Biochemist: Which surface does this 80-residue minibinder cover?

Structural biologist: A mostly helical patch near the C-terminal end of the target, a resolvase/invertase-type recombinase catalytic domain-containing protein from an unclassified Marinobacterium. Every structure and binding effect here is computed rather than measured.

Biochemist: The target sequence is: MSLFGYASIHDDEGKAQLQARLADSARVAGIELDSVAFEETSEPIQLLKILDKLKSGDLLLLSKVYDFTRLSSDQFAKVAQVLLEKQISIAACDVLDSVISLRSNDKARYLTSQVLIEMIAQQSQPARV

The starting binder, our first reference, is: SMLKLAVDVLEVIANSPVAPEEARRRARELVERAPGLGELEVVKRATRVLEGYRGSGFMAIFAKYYAGKFRRWVEAKEAQ

Does D8A make it a weaker binder?

Structural biologist: Yes, it is predicted to be weaker. Asp8, in the binder's first helix, lies against target Lys107. Alanine still touches that lysine, so the cost probably comes from losing a negative charge beside a positive one.

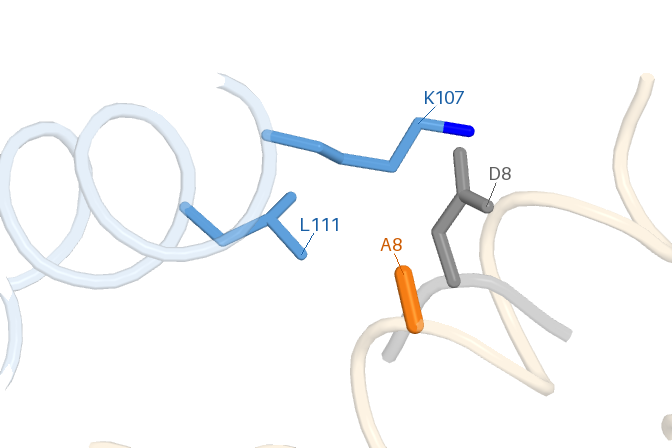
D8A near target Lys107 and Leu111, with the old side chain gray, the new one orange and target residues blue. Dashes in these pictures mark polar contacts in a single prediction; the description keeps to bonds found in a majority of the models.

Biochemist: What happens to binding in the S16H variant?

Structural biologist: It likely goes up sharply. Binder Ser16, in a loop, has no lasting target contact. Histidine reaches across, packs against target Ile100 and Ser101, and hydrogen-bonds to Ser101 and the Asp97 backbone. Anchoring the loop seems to outweigh binder Tyr66 losing its hold on target Leu111. This design becomes the reference.

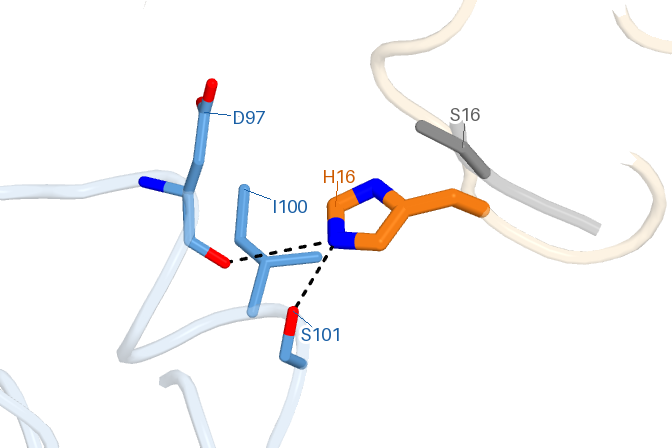
S16H with target Asp97, Ile100 and Ser101.

Biochemist: Does L5F with M59L impair binding?

Structural biologist: No, predicted binding is left intact, and neither is adopted. In helix 1, Phe5 rests on target Leu111, which Leu5 only grazes. In helix 4, Leu59 keeps methionine's contacts with target Asp97. Binder Tyr66 regains Leu111 while His16 loses packing against target Ser101, so the changes may cancel.

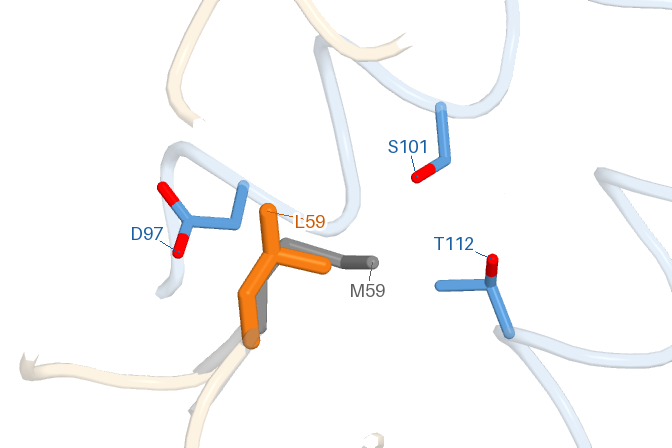
M59L with target Asp97, Ser101 and Thr112.

Biochemist: Does D8T with V18I weaken the binder?

Structural biologist: Yes, greatly, in the prediction. The reference's Asp8 forms a salt bridge with target Lys107, whereas Thr8 lies against Leu111 instead. In the binder's loop, Ile18 adds target Ile100 to valine's Asp97 contact. I suspect the lost bridge, but either mutation could contribute.

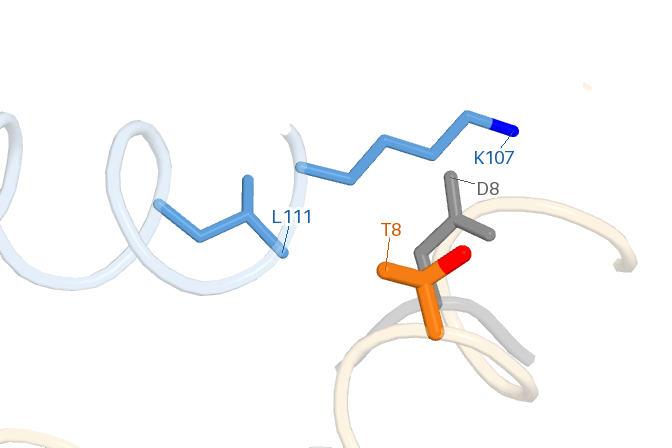
D8T with target Lys107 and Leu111.

Biochemist: What happens with V18I alone?

Structural biologist: Binding likely goes down. The larger side chain leaves target Asp97 for Leu96 and Ile100, and binder His16 no longer packs against Ser101. Extra bulk may unsettle the loop. The drop is smaller than with the pair, suggesting D8T also hurts.

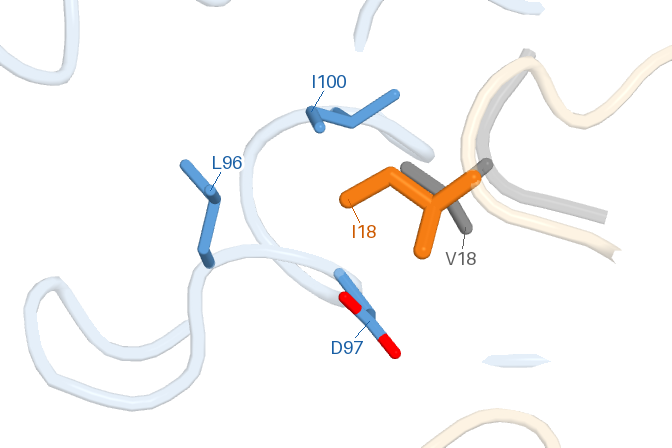
V18I with target Leu96, Asp97 and Ile100.

Biochemist: Does L5R with D8L impair binding?

Structural biologist: Yes, severe impairment is predicted. Arg5 gives up leucine's faint contact with target Leu111. Leu8 touches target Lys107 but cannot form the salt bridge. Together they make helix 1 more positive near that lysine, which is plausibly unfavorable.

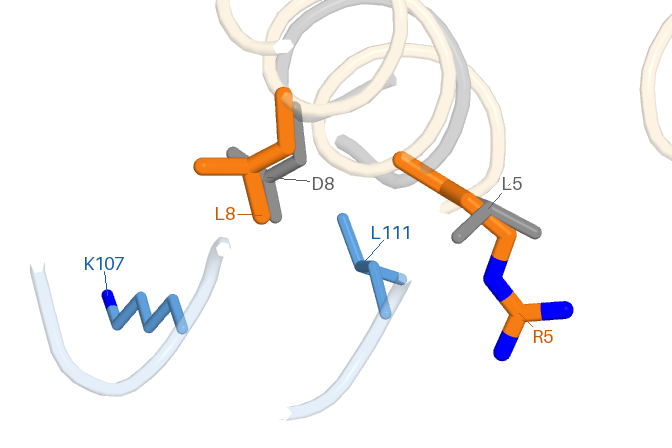
D8L and L5R with target Lys107 and Leu111.

Biochemist: Does S56R make it a weaker binder?

Structural biologist: No, modelled binding is essentially unchanged, so the reference stays. Serine and arginine at this loop position both merely brush target Asp97, and no salt bridge forms.

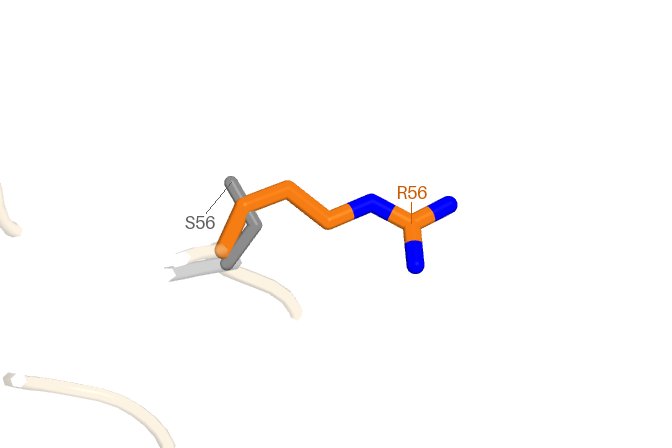
S56R, with no target residue close enough to be drawn.

Biochemist: What happens to binding in the V12W, H16F variant?

Structural biologist: It likely falls steeply. In helix 1, Val12 sits on target Ala108, and tryptophan spreads onto Ser101 and Ser104 as well. Phe16 lies against target Asp97 and Ile100 but cannot make histidine's hydrogen bonds. Lost bonds, crowding or both could be responsible.

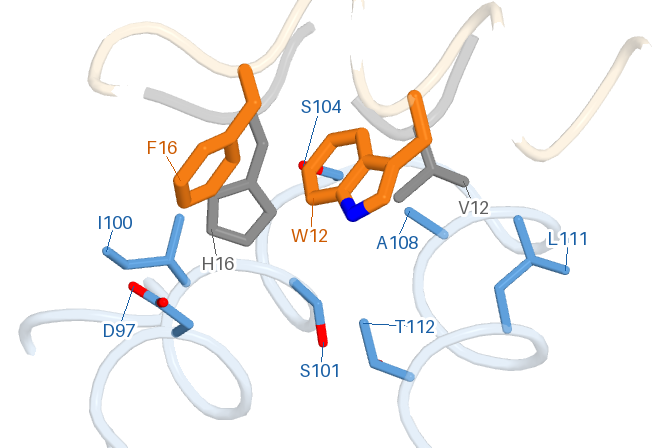
V12W and H16F with target Asp97, Ile100, Ser101, Ser104 and Ala108.

Biochemist: Does F58H with F62I impair binding?

Structural biologist: Yes, it is predicted to fare far worse, though the variant cannot be placed reliably, so its contacts are unknown. Both phenylalanines are in helix 4. Phe58 covers target Val95, Asp97, Thr112, Val115, Leu116 and Met119, while Phe62 covers Leu111, Thr112 and Val115. Smaller or more polar replacements presumably fill this largely hydrophobic patch poorly.

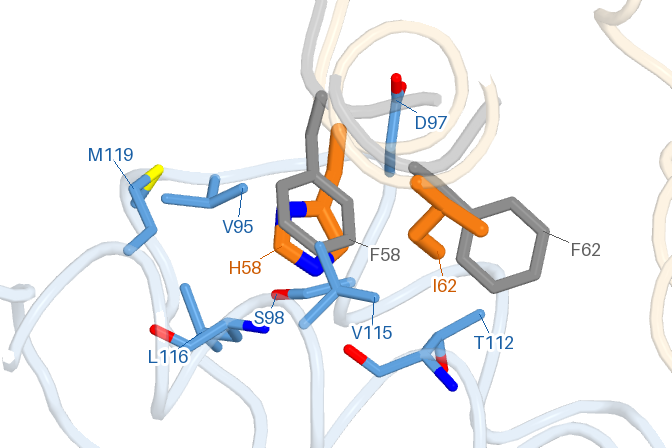
F58H and F62I laid onto the earlier design's pose, with target Val95, Thr112, Val115, Leu116 and Met119.

Biochemist: Does H16V with P17V weaken the binder?

Structural biologist: Yes, the prediction is weaker binding. Neither valine stays in touch with the target, so His16's hydrogen bonds go, along with Pro17's packing against target Ile100. The backbones of binder Phe58 and Met59 also lose their bonds to target Asp97. The loop appears to let go.

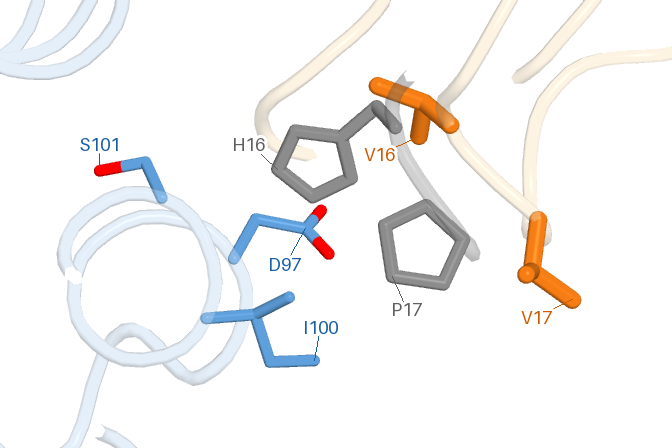
H16V and P17V with target Asp97, Ile100 and Ser101.

Biochemist: What happens in the V18S, I61L variant?

Structural biologist: Binding likely goes up. Ser18 hydrogen-bonds to target Asp97, a natural partner for a hydroxyl, where valine only packs. In helix 4, Leu61 settles on target Met119, which isoleucine hardly reaches. Binder Tyr66 recovers its hold on Leu111, although Phe58 and His16 shed some contacts. The mutations share the credit, and both enter the reference.

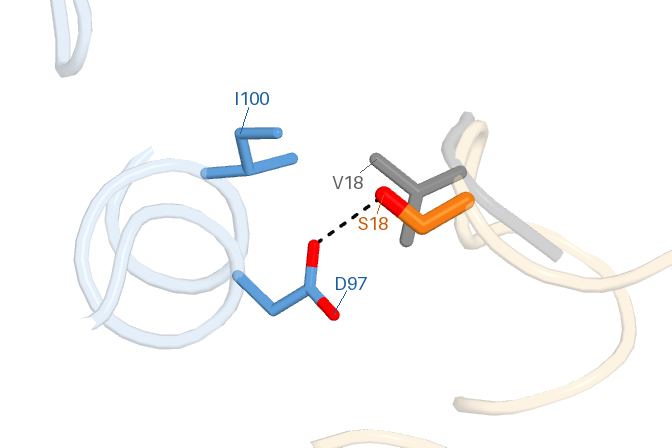
V18S with target Asp97 and Ile100.

Biochemist: Does L5F alone impair binding?

Structural biologist: No, it improves predicted binding and joins the reference. The larger ring packs against target Leu111, as binder Val9 now does, and Phe58 regains target Met119. The earlier neutral result may reflect M59L or the different reference.

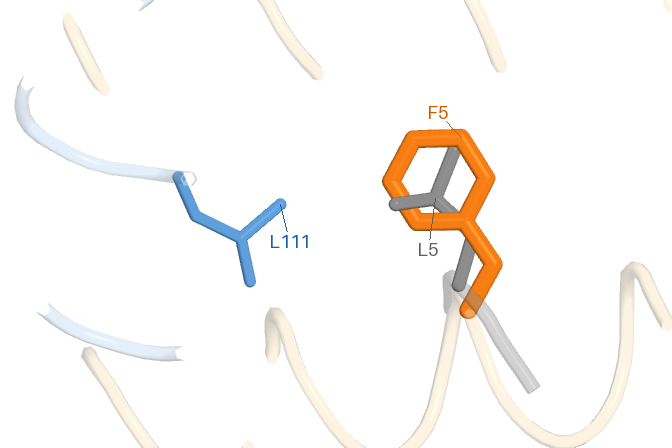
L5F with target Leu111.

Biochemist: Does K4E with Y66V make it a weaker binder?

Structural biologist: Yes, much weaker, as modelled. In helix 1, Glu4 removes a positive charge near target Lys107 but finds no steady partner. In helix 4, Tyr66 packs against target Leu111 and Val115 and hydrogen-bonds to the Leu111 backbone, whereas valine just skims Val115. That loss is the likelier cause, though it isn't isolated.

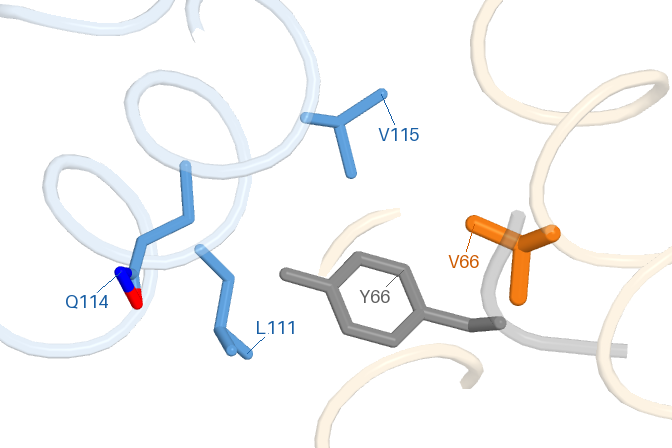
Y66V with target Leu111, Gln114 and Val115.

Biochemist: What happens to binding with Y65F?

Structural biologist: It likely stays put, and so does the reference. Either ring at this helix 4 position lies against target Val115 and Glu118, so the hydroxyl seems dispensable.

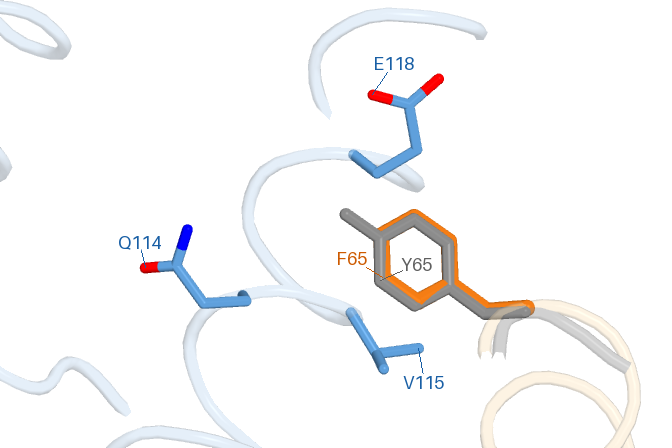
Y65F with target Gln114, Val115 and Glu118.

Biochemist: Does K4R with P17E impair binding?

Structural biologist: No, it is expected to be about the same, and neither is kept. Arg4 sits away from target Lys107, while Glu17 keeps proline's Ile100 contact and adds a salt bridge to target Arg103. The contacts don't explain why this brings no gain.

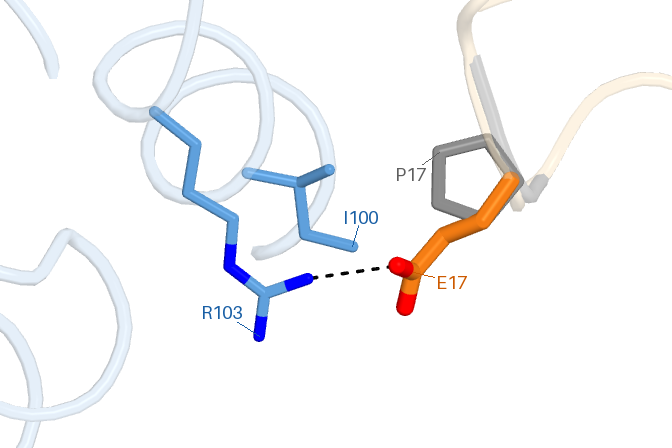
P17E with target Ile100 and Arg103.

Biochemist: Does V12T with Y66F weaken the binder?

Structural biologist: Yes, it is computed to be weaker. Thr12 still meets target Ala108 but is more polar than valine. Phe66 keeps the packing against target Leu111 and Val115 but lacks the backbone hydrogen bond. Either could cost something.

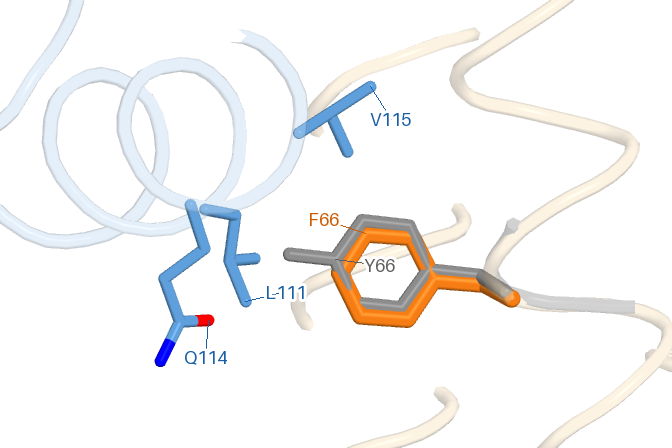
Y66F with target Leu111, Gln114 and Val115.

Biochemist: What happens with K4R alone?

Structural biologist: Binding likely holds steady, and we keep lysine. Here arginine leaves the same positive charge near target Lys107.

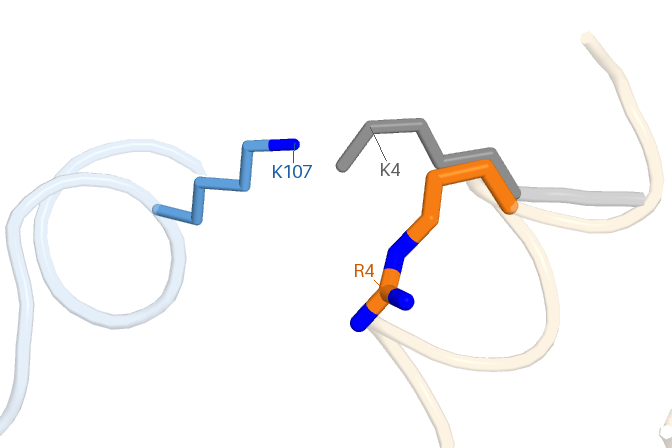
K4R with target Lys107.

Biochemist: Does F58Y impair binding?

Structural biologist: Yes, heavily, in the prediction. Tyrosine keeps most of phenylalanine's contacts, adds target Ser98 and hydrogen-bonds to the backbones of Thr112 and Leu116. However, both it and binder Leu61 lose target Met119. The hydroxyl probably displaces the ring and is costly to bury, despite the new bonds.

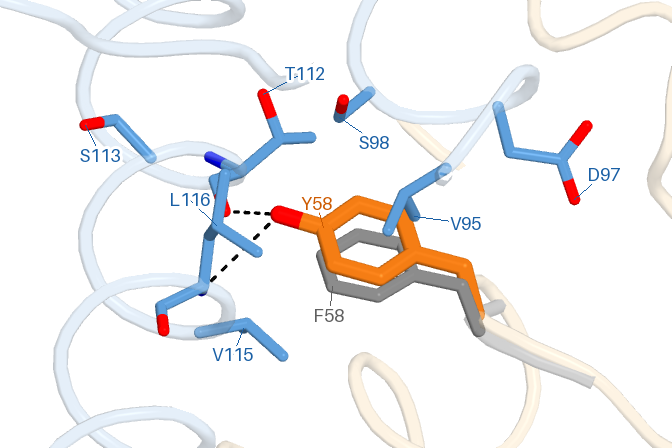
F58Y with target Val95, Ser98, Thr112, Val115 and Leu116.

Biochemist: Does Y66F alone make it a weaker binder?

Structural biologist: Yes, it is predicted to be weaker. The ring still covers target Leu111 and Val115, which points to the missing hydrogen bond to the Leu111 backbone. This could also account for the drop when paired with V12T.

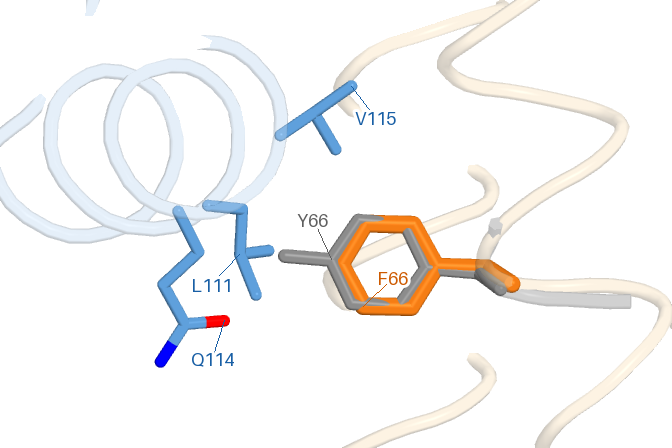
Y66F alone with target Leu111, Gln114 and Val115.

Biochemist: Which design is best overall?

Structural biologist: The one carrying L5F, S16H, V18S and I61L. It is predicted to bind far better than the start, with a confidently modelled interface.

Its sequence is: SMLKFAVDVLEVIANHPSAPEEARRRARELVERAPGLGELEVVKRATRVLEGYRGSGFMALFAKYYAGKFRRWVEAKEAQ

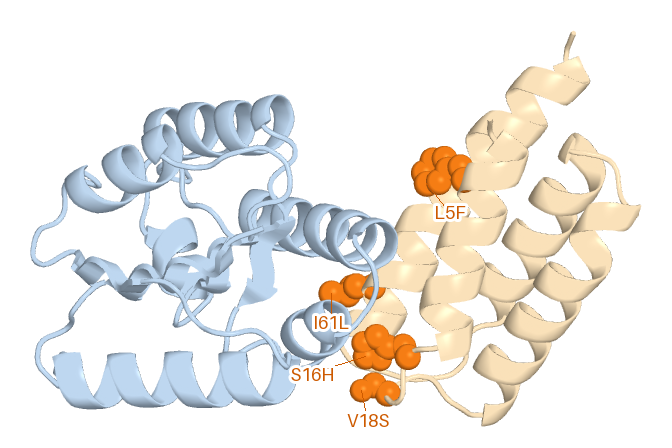
The final complex, with the target pale blue, the binder pale orange and side chains that differ from the start as orange spheres.

Biochemist: So what does this target want from a binder?

Structural biologist: The predictions favor hydrophobic cover over target Leu111, Val115, Leu116 and Met119, supplied by binder Phe5, Phe58, Leu61 and Phe62, with either phenylalanine or tyrosine at 65. Around that, they favor well-placed polar groups: binder Asp8 for target Lys107, His16 for Ser101 and the Asp97 backbone, Ser18 for Asp97, and Tyr66 for the Leu111 backbone.

They disfavor removing the charge at binder position 8, dropping the hydroxyl at 66, adding one at 58, or enlarging 18. Replacing Val12, His16 or Phe62 also looks risky, though that evidence comes from paired mutations. Extra charges at 17 or 56 bring no predicted gain in these designs.